# Fitting a nanobody to the strands and helix of a DRBM domain

How does a binder grip a surface where greasy side chains lie among charged and polar ones? Burying hydrophobic groups is favorable, but a polar group stripped of water needs a new partner. The site considered here, on a DRBM domain-containing protein from Armillaria, poses this problem across its strands and an adjoining helix.

Target sequence: MPSNRGTVELNNYLQSKGMLASLSWIESISGPRYGPTWTCICKIDGQVRGIGTGAQKHVARDVAASQALNTLIERHQ

Starting nanobody (VHH): QVQLVESGGGLVQVGGSLRLSCVVSGSTFSGQLIGWYRQAPGKRREMVADIFTPAIIFYAGSVKGRFTISRDNAKKTSYLQMNNVKPEDTGVYYCRLLAGRQYWGQGTQVTVSS

Every structure and outcome here is computed: a prediction, not an assay, decides each verdict. Residues are numbered sequentially along each chain, not by an antibody scheme. Each variant is made from, and compared with, the best design so far, called the parent.

## CDR3 and the strand contacts

Q: In the binder's CDR3, Leu98 rests on target Arg49, Gly50 and Gln67, while Ala99 grazes that glutamine. Would Leu98Phe with Ala99Leu be a gain or a loss for binding?

A: A large predicted loss. No reliable binding arrangement emerges. The bigger side chains may crowd the site, though either mutation could be responsible.

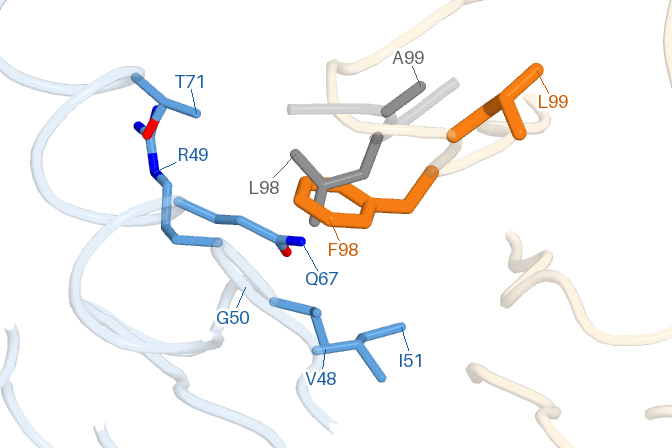
Leu98Phe and Ala99Leu near target Arg49, Gly50 and Gln67, with old side chains gray, new ones orange and target residues blue. In every panel, a dashed line is a polar contact in that particular model; the text goes by what most predictions agree on, which may be fewer bonds.

Q: Binder Phe58 in CDR2 covers target Ile26, Ile41 and Val48, and binder Gln102 in CDR3 meets target Thr71. How do Phe58Val and Gln102Tyr change binding?

A: They leave predicted binding about as is, so the parent stays. Valine gives up target Ile41, while tyrosine keeps Thr71 and hydrogen-bonds to Arg49 and the Val48 backbone. Other additions include a salt bridge from binder Arg44 to target Asp45, yet the extra contacts bring no clear benefit.

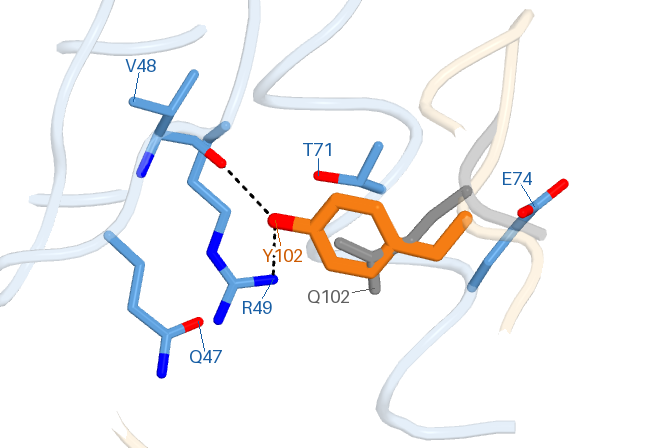
Gln102Tyr beside target Val48, Arg49 and Thr71.

Q: Binder Arg96 in CDR3 hydrogen-bonds to the backbone of target Val48. Does Arg96Phe help or harm binding?

A: It harms predicted binding. Phenylalanine only brushes target Gln47 and Val48. Its side chain cannot supply the hydrogen bond, which probably explains the drop.

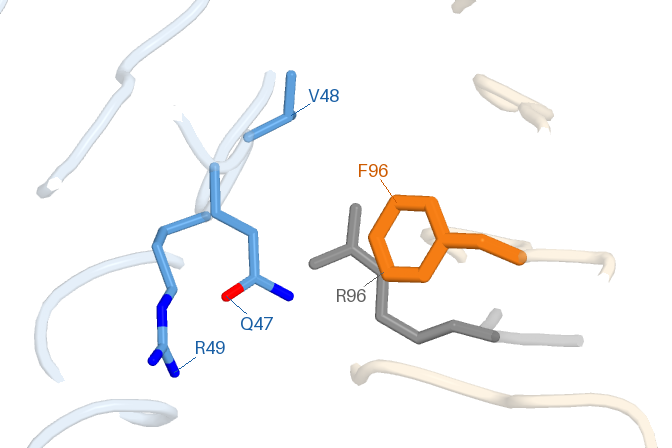
Arg96Phe beside target Gln47, Val48 and Arg49.

Q: In CDR3, binder Gly100 skims target Gln67 and Asn70, and binder Gln102 still meets target Thr71. Do Gly100Lys and Gln102Leu improve recognition?

A: Yes, predicted recognition improves, and this variant becomes the parent. Leucine lies against target Arg49 and Thr71, whereas lysine scarcely reaches Asn70. Binder Leu98 adds target Val48, and binder Ala99 gains a backbone hydrogen bond to target Gln67, although binder Arg96 now sits near the like-charged target Arg49. Better packing may contribute, but neither mutation is tested alone.

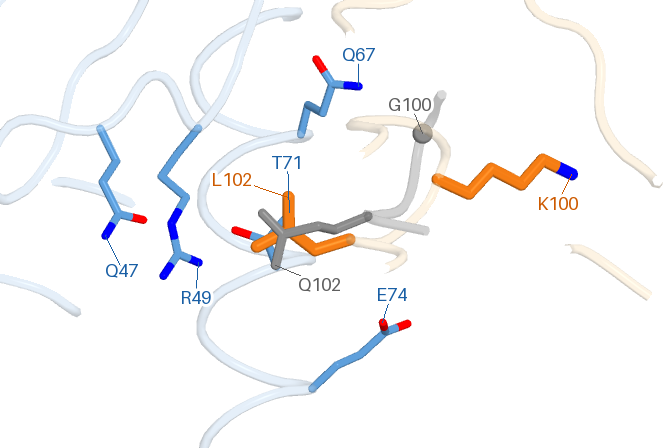
Gln102Leu and Gly100Lys with target Arg49, Gln67 and Thr71.

## CDR1 and CDR2 over the strands

Q: Binder Phe58 still covers target Ile26, Ile41 and Val48. Would Phe58Val alone be a gain or a loss?

A: A predicted gain, and it is carried forward. Valine touches only target Ile26, but binder Tyr37 and Arg45, both framework residues, gain backbone hydrogen bonds with target Val48 and Gln47, respectively. Binder Asp50 also settles against target Val48, while binder Leu98 and Leu102 shed some packing. The like-charge pairing disappears too, so the smaller side chain may let the nanobody seat itself more comfortably.

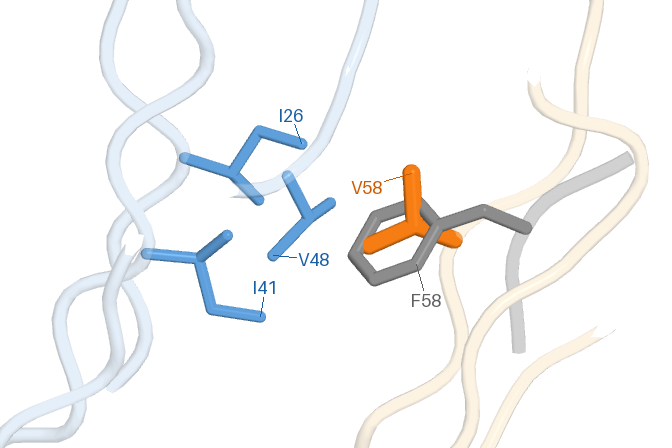
Phe58Val facing target Ile26, Ile41 and Val48.

Q: Binder Leu33 in CDR1 sits on target Val48 and Ile51, and binder Phe52 in CDR2 spans target Thr39, Ile51 and Thr53. What do Leu33Arg and Phe52Leu do to binding?

A: They sharply erode predicted binding, leaving no dependable complex. Putting a charge against hydrophobic side chains is probably costly, and removing the aromatic ring may add to the damage.

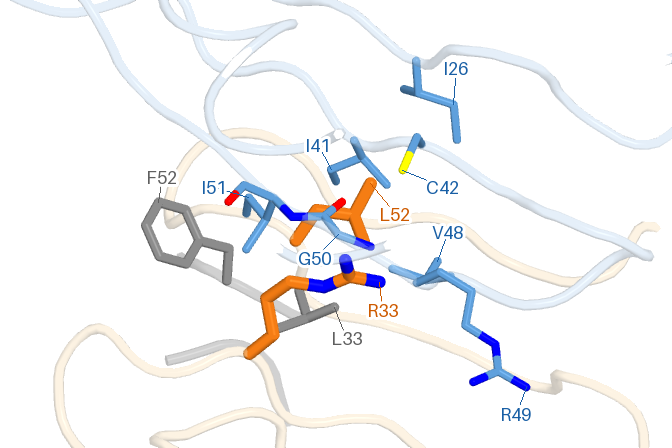
Phe52Leu and Leu33Arg, overlaid on the parent's pose, near target Ile41, Val48 and Ile51.

Q: With binder Phe52 spanning that same patch and binder Leu102 against target Thr71, does Phe52Leu with Leu102Thr help or harm?

A: It greatly harms modelled binding. The new leucine retains only target Ile51, and threonine hardly reaches Arg49. Binder Arg45 and Ala99 also lose their backbone hydrogen bonds. Both mutations remove nonpolar surface, so reduced packing is a plausible cause.

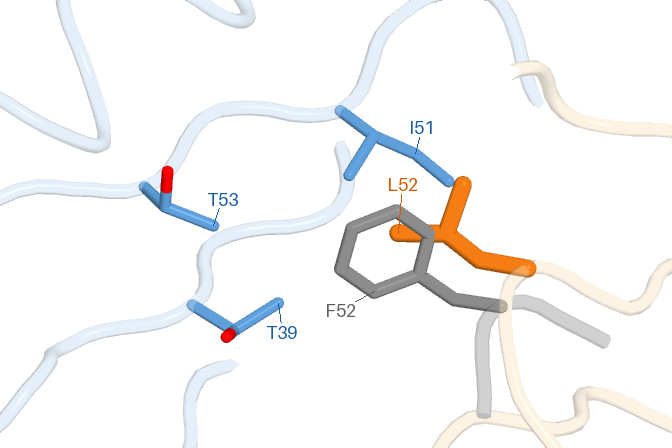
Phe52Leu against target Thr39, Ile51 and Thr53.

## Around target Val48 and the helix

Q: Binder Arg96 bonds to the target's Val48 backbone, while binder Arg101 in CDR3 lightly touches target Glu74. Do Arg96Trp and Arg101Tyr improve recognition?

A: No, predicted recognition worsens greatly, and the nanobody's placement becomes uncertain. The result echoes Arg96Phe, suggesting that an aromatic ring suits that position poorly, though losing the charge near target Glu74 may also matter.

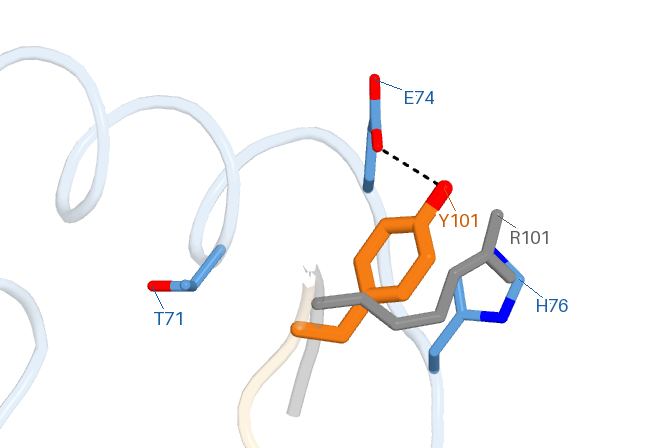
Arg101Tyr near target Thr71, Glu74 and His76.

Q: Binder Asp50 in CDR2 leans on target Val48, and binder Arg101 remains at the fringe of target Glu74. Would Asp50Ile with Arg101Ser be a gain or a loss?

A: A large computed loss, with no trustworthy docking. Isoleucine looks like a natural partner for valine, but the aspartate may have a role that its contacts do not reveal. The serine could also be to blame.

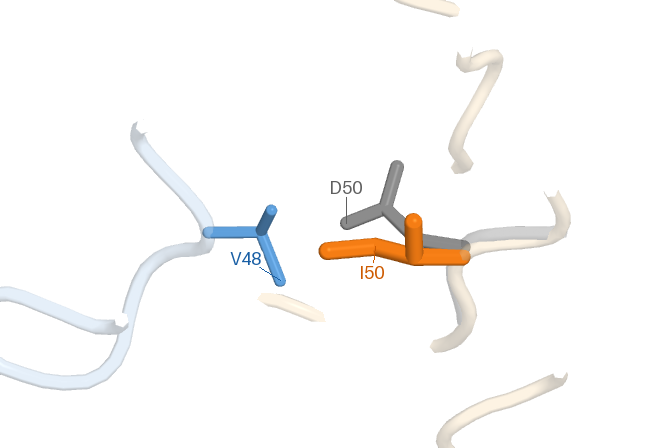
Asp50Ile, placed on the parent's pose, beside target Val48.

Q: Binder Leu33 touches target Val48 and Ile51, and binder Asp50 shares that valine. How do Leu33Phe and Asp50Leu change binding?

A: They severely erode expected binding, and no convincing complex forms. Both add hydrophobic bulk around the same target residue, where there may be no room for it.

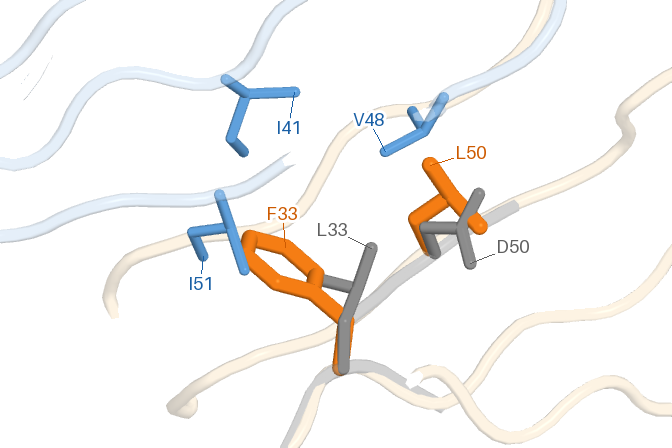
Leu33Phe and Asp50Leu, superimposed on the parent's pose, with target Ile41, Val48 and Ile51.

Q: Binder Ile34 in CDR1 makes no consistent target contact, and binder Arg96 bonds to the target's Val48 backbone. Does Ile34Val with Arg96Lys help or harm?

A: It helps predicted binding, and both mutations join the parent. Lysine preserves the hydrogen bond and positive charge, while valine still has no regular contact with the target. The contacts do not explain the gain or show which mutation supplies it.

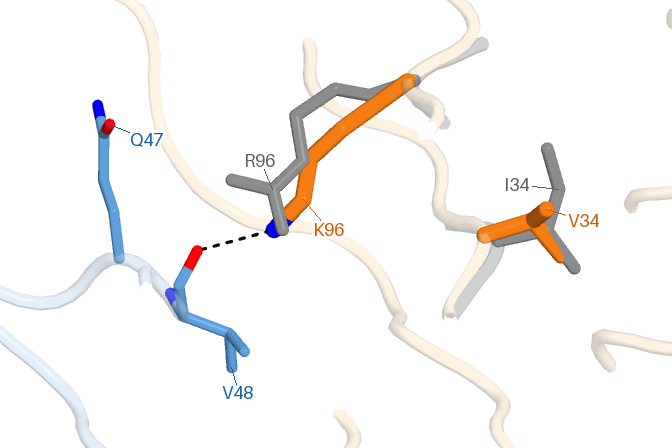
Arg96Lys and Ile34Val, shown with target Gln47 and Val48.

Q: Binder Leu102 lies against Thr71 on the target's helix. Does Leu102Pro improve recognition?

A: No, modelled recognition worsens. Proline keeps that contact, but binder Leu98 loses target Arg49. Proline restricts the backbone, so it may distort CDR3 enough to disturb a nearby residue.

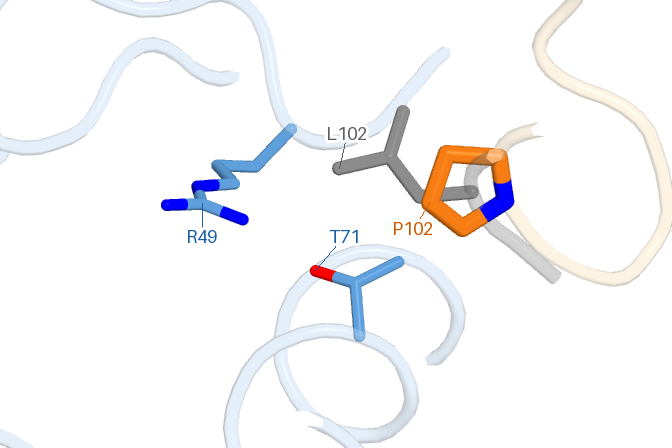
Leu102Pro beside target Arg49 and Thr71.

## The CDR2 face

Q: Binder Phe52 spans target Thr39, Ile51 and Thr53, and its CDR2 neighbor Ile56 also meets target Thr39. Would Phe52Trp with Ile56Glu be a gain or a loss?

A: A heavy predicted loss, with no well-defined binding position. Tryptophan may be too large, and glutamate puts a charge in place of a nonpolar contact. Their effects cannot be separated.

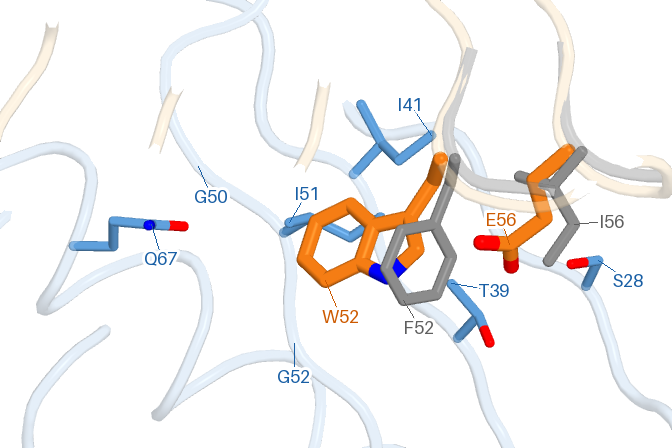
Phe52Trp and Ile56Glu, overlaid on the parent's pose, near target Ser28, Thr39 and Ile51.

Q: Binder Val58 touches target Ile26. What does Val58Tyr do to binding?

A: It strongly erodes predicted binding. Tyrosine still touches target Ile26, so the contacts offer little explanation. Together with the gain from Phe58Val alone, this suggests that a compact side chain fits better than a ring.

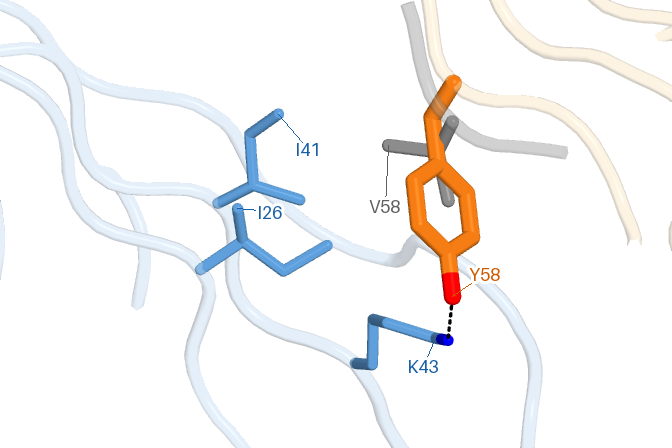
Val58Tyr facing target Ile26, Ile41 and Lys43.

Q: Binder Asp50 still leans on target Val48. Does Asp50Arg help or harm?

A: It badly harms computed binding, and the nanobody cannot be placed reliably. This single mutation shows that the position itself matters. Arginine's length, its reversed charge or both may be the reason.

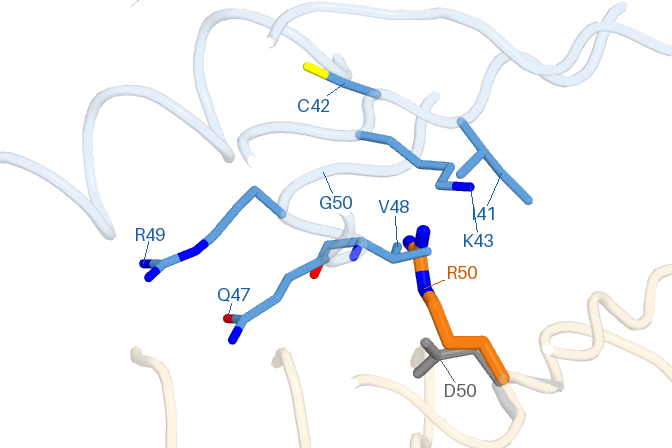
Asp50Arg, placed on the parent's pose, near target Lys43, Val48 and Arg49.

## Where the strands meet the helix

Q: Binder Leu98 rests on target Arg49, Gly50 and Gln67, and binder Ala99 makes a backbone hydrogen bond to that glutamine. Do Leu98Asp and Ala99Pro improve recognition?

A: No, predicted recognition falls steeply, with no credible arrangement to inspect. Aspartate is probably costly to bury where leucine sits, and proline lacks the backbone NH that the hydrogen bond may need.

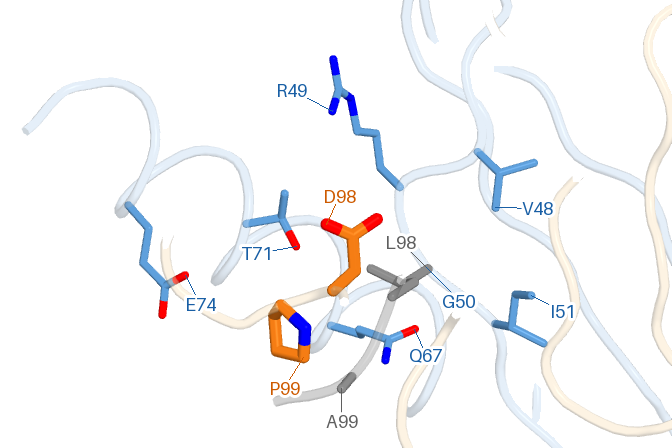
Leu98Asp and Ala99Pro with target Arg49, Gly50 and Gln67.

Q: Binder Leu102 remains against target Thr71. Would Leu102Ile be a gain or a loss?

A: Neither one, by prediction, so the parent keeps leucine. Isoleucine holds target Thr71 and adds Arg49. The position seems to tolerate a different shape when size and hydrophobicity are preserved.

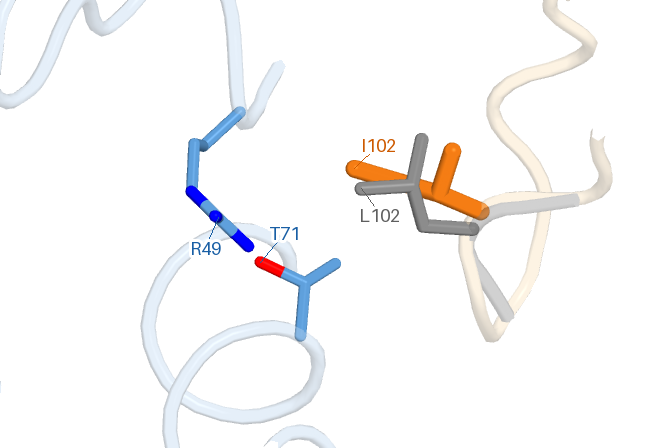
Leu102Ile beside target Arg49 and Thr71.

Q: Binder Asp50 and Leu102 touch target Val48 and Thr71, respectively. How do Asp50Tyr and Leu102Tyr change binding?

A: They greatly erode modelled binding, leaving the complex unresolved. Tyrosine at binder position 102 appears in an earlier neutral variant, while every variant replacing Asp50 fares badly. Suspicion therefore falls on Asp50Tyr, without proof.

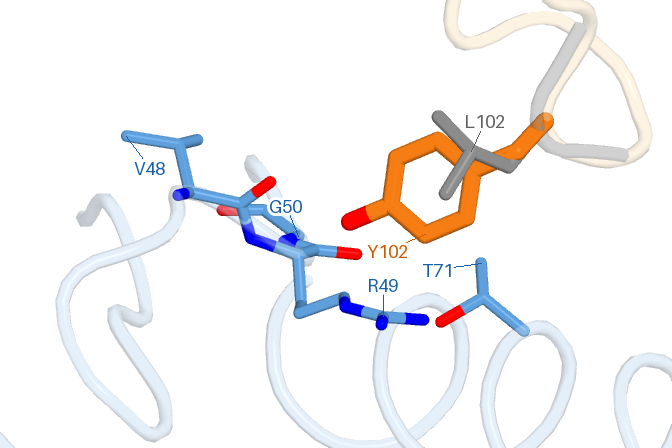
Leu102Tyr, superimposed on the parent's pose, near target Val48, Arg49 and Thr71.

## The whole interface

The best design carries Ile34Val, Phe58Val, Arg96Lys, Gly100Lys and Gln102Leu. Its interface is modelled with confidence, and its predicted binding is far better than that of the starting nanobody.

Final sequence: QVQLVESGGGLVQVGGSLRLSCVVSGSTFSGQLVGWYRQAPGKRREMVADIFTPAIIVYAGSVKGRFTISRDNAKKTSYLQMNNVKPEDTGVYYCKLLAKRLYWGQGTQVTVSS

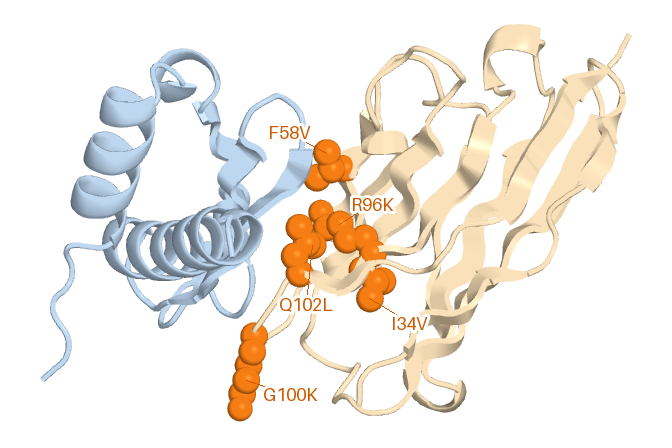
The final complex, with the target pale blue, the binder pale orange and side chains that differ from the start as orange spheres.

Over the target's strands, the predictions favor hydrophobic side chains of matched size. Binder Leu33 covers target Val48 and Ile51, binder Phe52 and Ile56 share the patch around target Thr39, and a compact valine at binder position 58 meets target Ile26. Aspartate is favored at binder position 50, despite its nonpolar partner.

Along target Gln47 and Val48, the favored design makes hydrogen bonds through binder Tyr37, Arg45 and Lys96, with a flexible, positively charged donor apparently suiting position 96. Toward the helix, it keeps binder Leu98 and Ala99 against target Gln67, and binder Arg101 in a salt bridge with target Glu74. Either leucine or isoleucine at binder position 102 suits target Thr71.

The predictions argue against aromatic rings at binder positions 58 and 96, arginine at 50 and proline at 102. Less directly, because the evidence comes from paired mutations, they also discourage other replacements of binder Asp50, added charge or bulk at 33 and 98, and resizing Phe52.